Side-chain swaps in a minibinder against a Clostridium gasigenes DUF4325 protein

A surface that mixes hydrocarbon with charge poses a chemical problem: a binder must cover the nonpolar patches without cutting the polar groups off from water and leaving them unpaired. The site studied here, on the DUF4325 domain-containing protein of Clostridium gasigenes, was such a surface. All structures and binding outcomes below were predicted computationally, and none was measured.

Target sequence, possibly one domain of the protein: MDIKVRNILGENISIEDAILLREIVRTNINTGVTIDFEGFEKISSVFLNCLLSDLINKFGREYIFKQVNVKNLSNYTDFSRVVLGTTFQ

Starting binder, 92 residues: GILAELDELKARILREAGAEARRAPESEIQGIGLRAMDEFVEEFRDIAERHLADLDPGTANELAIELLRDNYHALVRQWRAIVAEVLAESNN

Folding the sequences together gives this model.
């Protein structure tokens, strides 16, 4: 499933919007999701943690890494760090 | 129907969160709102499952996303209005 964040959440996103996006991802996780951040220069790490932490706790890091892909994320390192749980490297 | 249940859910969540916000320090109000939004999402799931069960899965999913988005944005808008009222009252 392709989720274009700008179409769902609009141009100005807040931390509350991470909860909405999280539910859409959770509902479609078994078929796999691609989260498209086109139109945003940077997505805060707070937003990414709010989006991903509960999903990771519920499904495990390996499953989330397999089922959730991102596109057009300028700070992919922050996404990778949250999903893989690496504090170093 | 489903719209009436969603309206009732939003009203209850906002009433309860608003009451909690009036009792809380300003620093806790954002957390109260986020918990209310989590509760809405969880209960929305149950409502949608009951009302959309007879649709094919693809149609049900698309309708559920649309209903969730619209009702969640309404909830957030109404919550922000409540927060503004609470903060205005605390300036007395």
């Amino acid at each position: 499933m392709d989720i274009k964040v700008r179409n769902i959440l609009g141009e100005n996103i807040s931390i509350e919007d991470a909860i909405l996006l999280r539910e859409i991802v959770r509902t479609n996780i078994n078929t796999g999701v691609t989260i498209d951040f086109e139109g945003f220069e940077k997505i805060s790490s707070v937003f990414l943690n709010c989006l991903l932490s509960d999903l990771i706790n519920k499904f495990g890091r390996e499953y989330i890494f397999k089922q959730v892909n991102v596109k057009n994320l300028s700070n992919y390192t922050d996404f990778s760090r949250v999903v893989l749980g690496t504090t170093f490297q | 129907g489903i719209l009436a249940e969603l309206d009732e859910l939003k009203a209850r969540i906002l009433r309860e969160a608003g009451a909690e916000a009036r009792r809380a320090p300003e620093s806790e109000i954002q957390g109260i709102g986020l918990r209310a939004m989590d509760e809405f999402v969880e209960e929305f799931r149950d409502i949608a499952e009951r009302h959309l069960a007879d649709l094919d899965p693809g149609t049900a999913n698309e309708l559920a996303i649309e209903l969730l988005r619209d009702n969640y944005h309404a909830l957030v808008r109404q919550w922000r209005a409540i927060v503004a009222e609470v903060l205005a009252e605390s300036n007395n």

The binder met the target with its second and third helices. Helix 2, which includes positions 34 to 49, faced target E16, I19, R22, E23 and R26. Helix 3, which includes positions 61 to 80, lay against target I8, L20 and I24, with hydrogen bonds to N28 at one end and S14 at the other. Each mutant was made from the best design so far and compared with it. All swaps were in the binder.

The first mutant carried I65V, in helix 3, where the isoleucine rested against target M1 and I24. It was expected to be a weaker binder and was set aside. Valine kept the contact with I24 but not M1, suggesting that a side chain one carbon shorter covered this nonpolar patch less well.

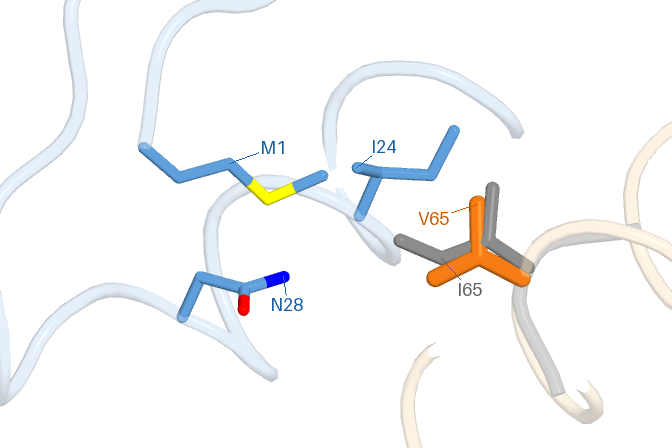
The I65V swap near target M1, I24 and N28, with the old side chain in gray, the new one in orange and target residues in blue. The close-ups each come from a single predicted structure, whose polar contacts are dashed; the text follows the consensus of the predictions, so the two can differ.

One helical turn along, R69Q replaced an arginine that lay against target I8. The model predicted weaker binding, and arginine stayed. Glutamine still touched I8, while binder I65 lost target M1 and binder L34 gained target I15. The binder may have settled differently, but these small shifts did not clearly explain the result.

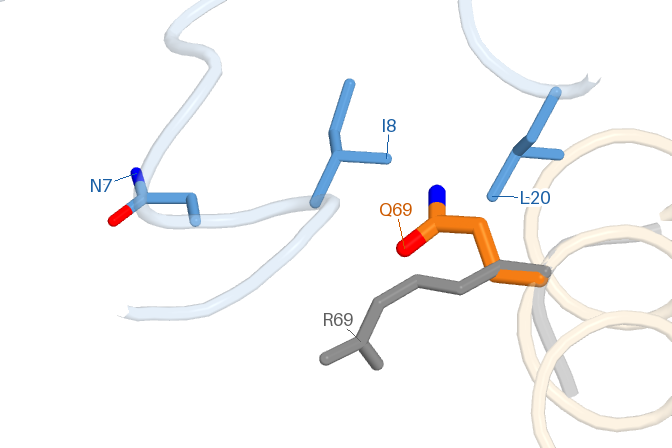
The R69Q swap with target N7, I8 and L20.

R45P and I65T were made together. Binder R45 formed a salt bridge with target E23 and leaned on R26 despite their like charges, while I65 covered M1 and I24. This mutant was far less likely to bind, by the model, which could not place it reliably on the target. Proline tends to disrupt a helix, and threonine brings a hydroxyl to a nonpolar patch, so either could have been responsible. Neither was kept.

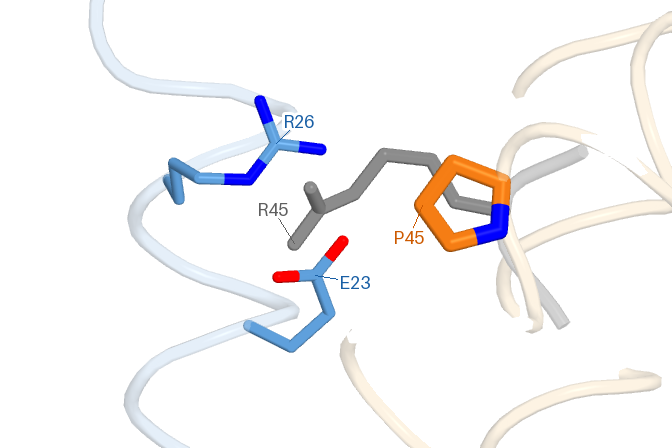
The R45P swap with target E23 and R26.

R45Y changed only the arginine that paired with target E23 and lay against R26. The mutant was expected to be a much weaker binder and was dropped. No dependable bound arrangement emerged, so its contacts could not be read. A large, rigid ring may have been unable to fit here while offering E23 a polar partner.

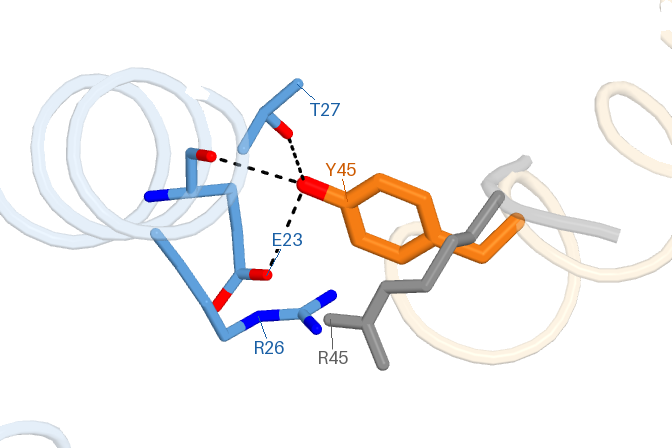
The R45Y swap with target E23, R26 and T27.

In helix 3, H73R replaced a histidine that touched target L20. This mutant was predicted to bind more tightly and became the best design so far. The arginine lay against target L9 and hydrogen-bonded to its backbone. Its length probably helped, carrying a hydrogen-bond donor to a backbone carbonyl that histidine had not engaged.

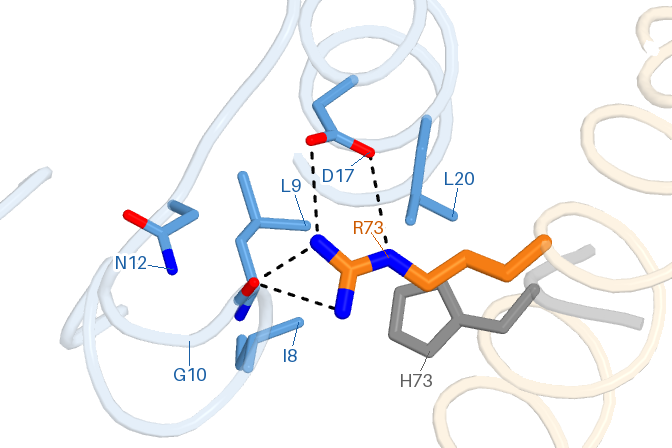
The H73R swap with target I8, L9, G10, N12, D17 and L20.

The next mutant combined E49D and N61Q. Binder E49 had no lasting contact with the target, whereas N61 hydrogen-bonded to target N28. Predicted binding was weaker, and both swaps were discarded. D49 also stayed clear of the target, and Q61 kept the bond to N28 while adding contact with M1, so the contacts left the loss unexplained. The longer amide may have fitted less comfortably, or aspartate may have weakened helix 2.

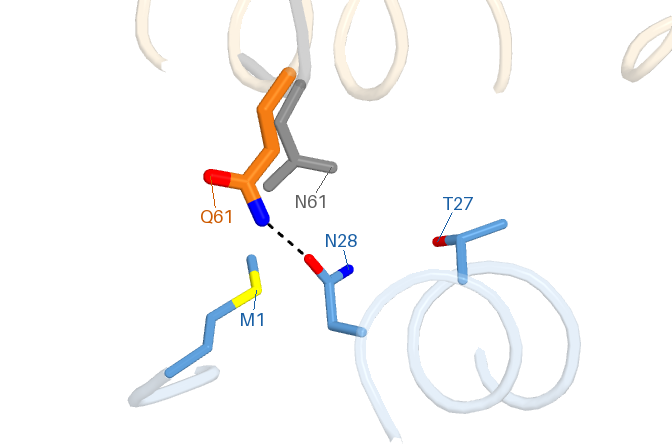
The N61Q swap with target M1, T27 and N28.

R73T replaced the arginine that touched target L9 and bonded to its backbone. By the model, this mutant was less likely to bind, so R73 remained. Threonine made no persistent contact with the target. It has a hydrogen-bonding group but was presumably too short to deliver it, which supported reach as the arginine's advantage.

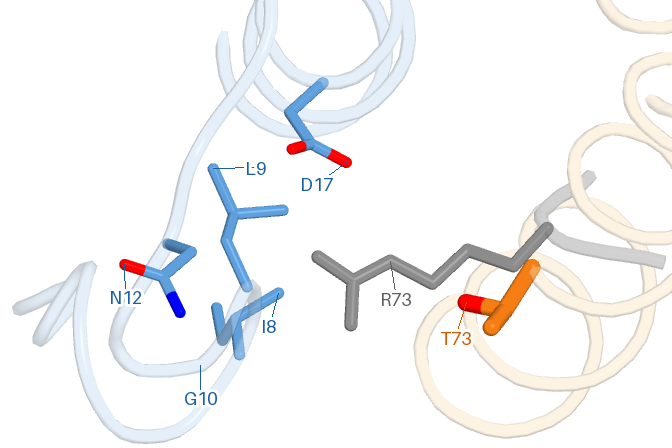
The R73T swap with target I8, L9, G10, N12 and D17.

In helix 2, L34F changed a leucine that by this stage only grazed target I19. The mutant was expected to be a stronger binder and was carried forward with H73R. Phenylalanine sat against I19, and binder M37 gained contact with the same residue. Fuller cover of I19 may have helped in this setting, although the benefit need not have come from the ring's own contact.

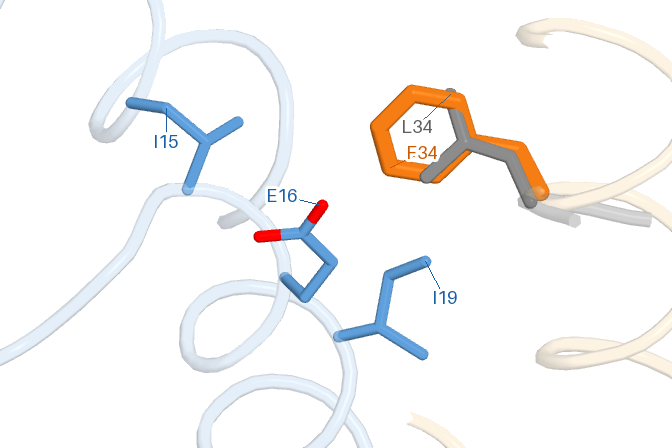
The L34F swap with target I15, E16 and I19.

M37F and D38E were then introduced together. Binder M37 touched target E16 and I19, and D38 formed a salt bridge with R22 while lying near the like charge of D54. The double mutant was predicted to bind more tightly and became the best design so far. F37 touched only E16, while E38 reached I19, kept the salt bridge and remained near D54. Glutamate's extra methylene may have let it combine nonpolar contact with charge pairing, but neither swap was tested alone, so neither could be credited.

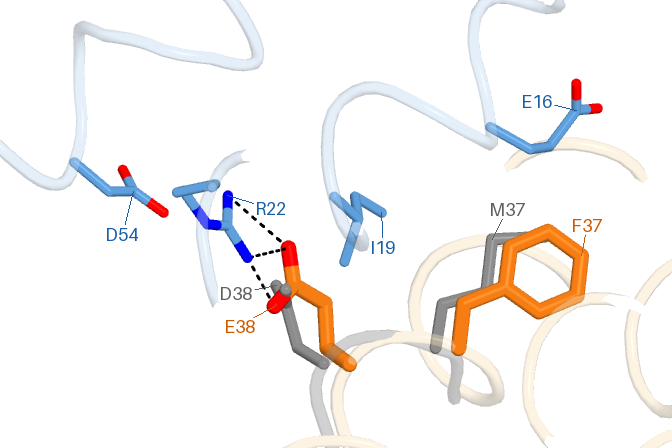
The D38E and M37F swaps with target E16, I19, R22 and D54.

R45K exchanged one positive side chain for another, where arginine lay along target E23 and R26 and formed a salt bridge with E23. A weaker binder was expected, and the swap was not kept. Lysine lost E23 yet stayed against R26. It apparently retained the repulsion without the compensating attraction, so positive charge alone did not seem to suffice.

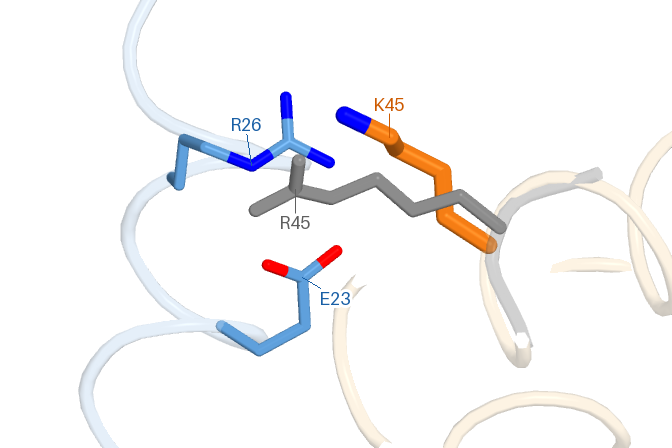
The R45K swap with target E23 and R26.

R45H put an imidazole in place of the same arginine, between target E23 and R26. Predicted binding was about unchanged, and the best design so far kept R45. Histidine hydrogen-bonded to both target residues, while binder L68 lost its contact with E23. A neutral imidazole can both donate and accept hydrogen bonds, which may have made up for the salt bridge while easing repulsion from R26.

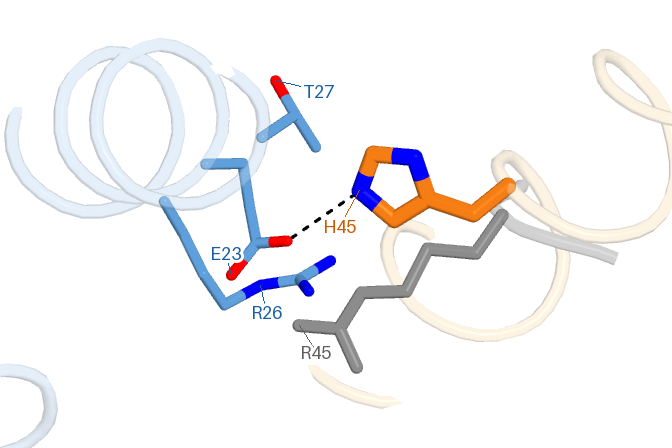
The R45H swap with target E23, R26 and T27.

N61L replaced the asparagine bonded to target N28 with a nonpolar residue of similar size. The mutant was predicted to bind more weakly and was set aside. Leucine touched M1 and N28 but could form no side-chain hydrogen bond. The added packing apparently did not repay leaving the target's amide without its partner.

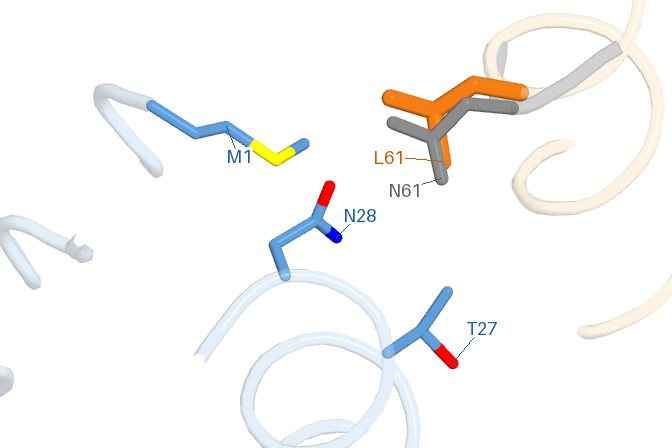
The N61L swap with target M1, T27 and N28.

Y72Q altered a helix 3 tyrosine that lay over target E16, I19 and L20 and hydrogen-bonded to the backbone of E16. The model made this mutant far less likely to bind, and tyrosine stayed. Glutamine merely brushed E16 and I19. The size of the predicted loss suggested that tyrosine anchored the middle of the interface, though the roles of its ring and hydroxyl were not separated.

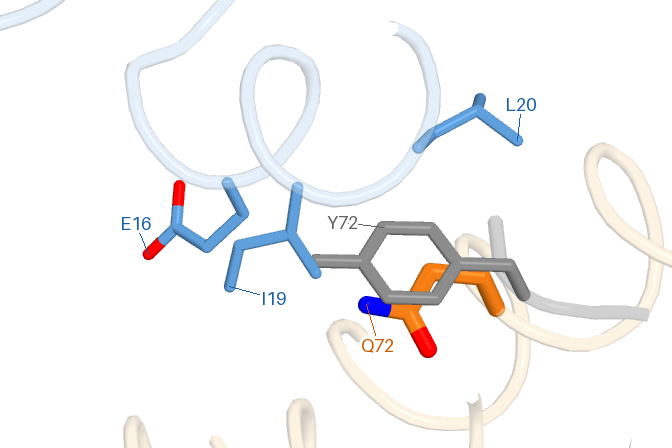
The Y72Q swap with target E16, I19 and L20.

N61D turned the amide that bonded to target N28 into a carboxylate. This mutant was expected to be a much weaker binder and was discarded. Aspartate held no steady contact with the target, and binder R69 lost target I8. Because the shape barely changed, the likely cause was chemical: aspartate lacks asparagine's hydrogen-bond donor, and its charge is costly to take out of water.

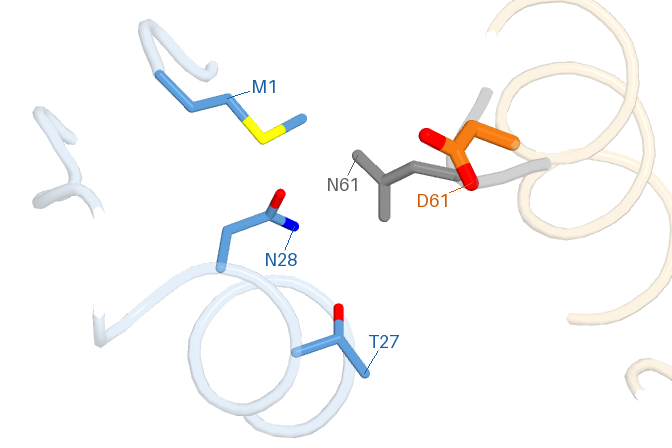
The N61D swap with target M1, T27 and N28.

R45M substituted a long, uncharged chain for the arginine that paired with target E23 and touched R26. Binding was predicted to be weaker, so R45 was retained. Methionine lay against E23 and T27 without a polar bond. Removing the like charge was evidently not enough. The two residues that fared best here, arginine and histidine, both bonded to E23, which suggested that this was the interaction that mattered.

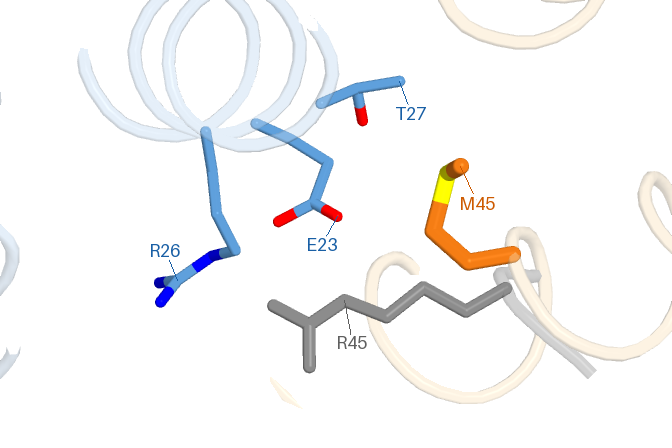
The R45M swap with target E23, R26 and T27.

F34D placed a small acid where phenylalanine now covered target I15, E16 and I19. The mutant was about as likely to bind, by the model, and F34 stayed. Aspartate made no sustained target contact, while binder R69 gained a hydrogen bond to the backbone of target I8. That bond may have offset the lost packing, or the swaps at 37 and 38 may have made the ring dispensable. The contacts did not settle this.

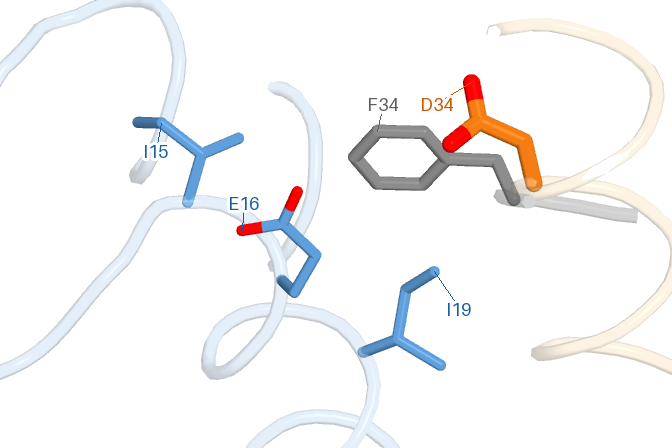
The F34D swap with target I15, E16 and I19.

L68K changed a helix 3 leucine that rested on target L20 and E23. The mutant was predicted to bind more weakly and was not kept. Lysine touched the same two residues but formed no salt bridge with E23, and binder V41 gained contact with target I19. An unpaired charge beside L20 was a plausible cost.

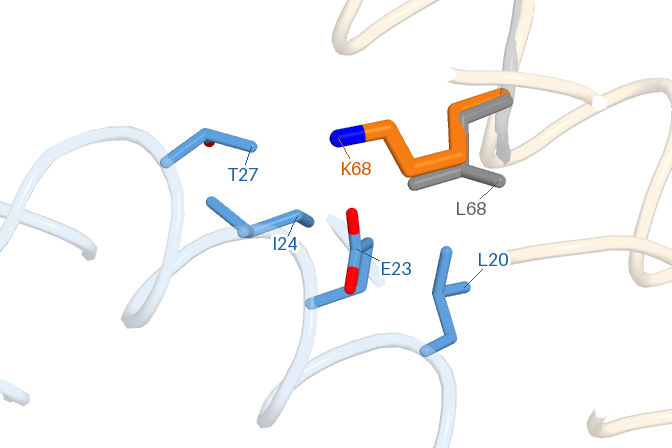
The L68K swap with target L20, E23, I24 and T27.

The best design overall carried L34F, M37F, D38E and H73R. It was expected to be a much stronger binder than the starting design, and its interface was modelled with confidence.

Final binder sequence: GILAELDELKARILREAGAEARRAPESEIQGIGFRAFEEFVEEFRDIAERHLADLDPGTANELAIELLRDNYRALVRQWRAIVAEVLAESNN

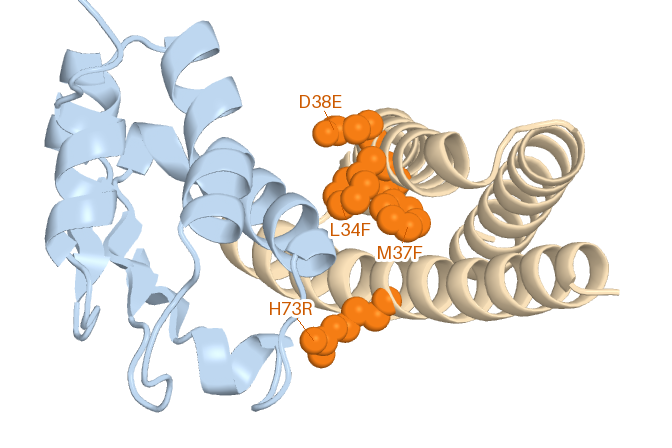
The whole final complex, with the target in pale blue, the binder in pale orange and side chains that differ from the start as orange spheres.

Along helix 3, the predictions favored tyrosine at 72, covering target E16, I19 and L20 and bonding to the backbone of E16, with nonpolar L68 and I65 over target L20 and I24. They favored a short, neutral amide at 61 for target N28 and arginine at 69 against I8. Position 73 did best with a long hydrogen-bond donor: in the final model, R73 bonded to the backbones of target L9 and N12 and formed a salt bridge with D17. Binder R80, bonded to target S14 and E16, was never varied.

Along helix 2, the predictions favored arginine or histidine at 45 to engage target E23, and the pair F37 and E38, facing target E16 and R22 respectively. Phenylalanine at 34 improved on leucine, but that position later tolerated aspartate. The changes most strongly disfavored were glutamine at 72, aspartate at 61, tyrosine at 45, and P45 combined with T65. The predictions also argued against shorter side chains at 65, 69 and 73, leucine at 61, and lysine or methionine at 45, as well as lysine at 68. Across the site, they tended to favor keeping nonpolar patches covered and giving the target's polar groups a well-placed partner.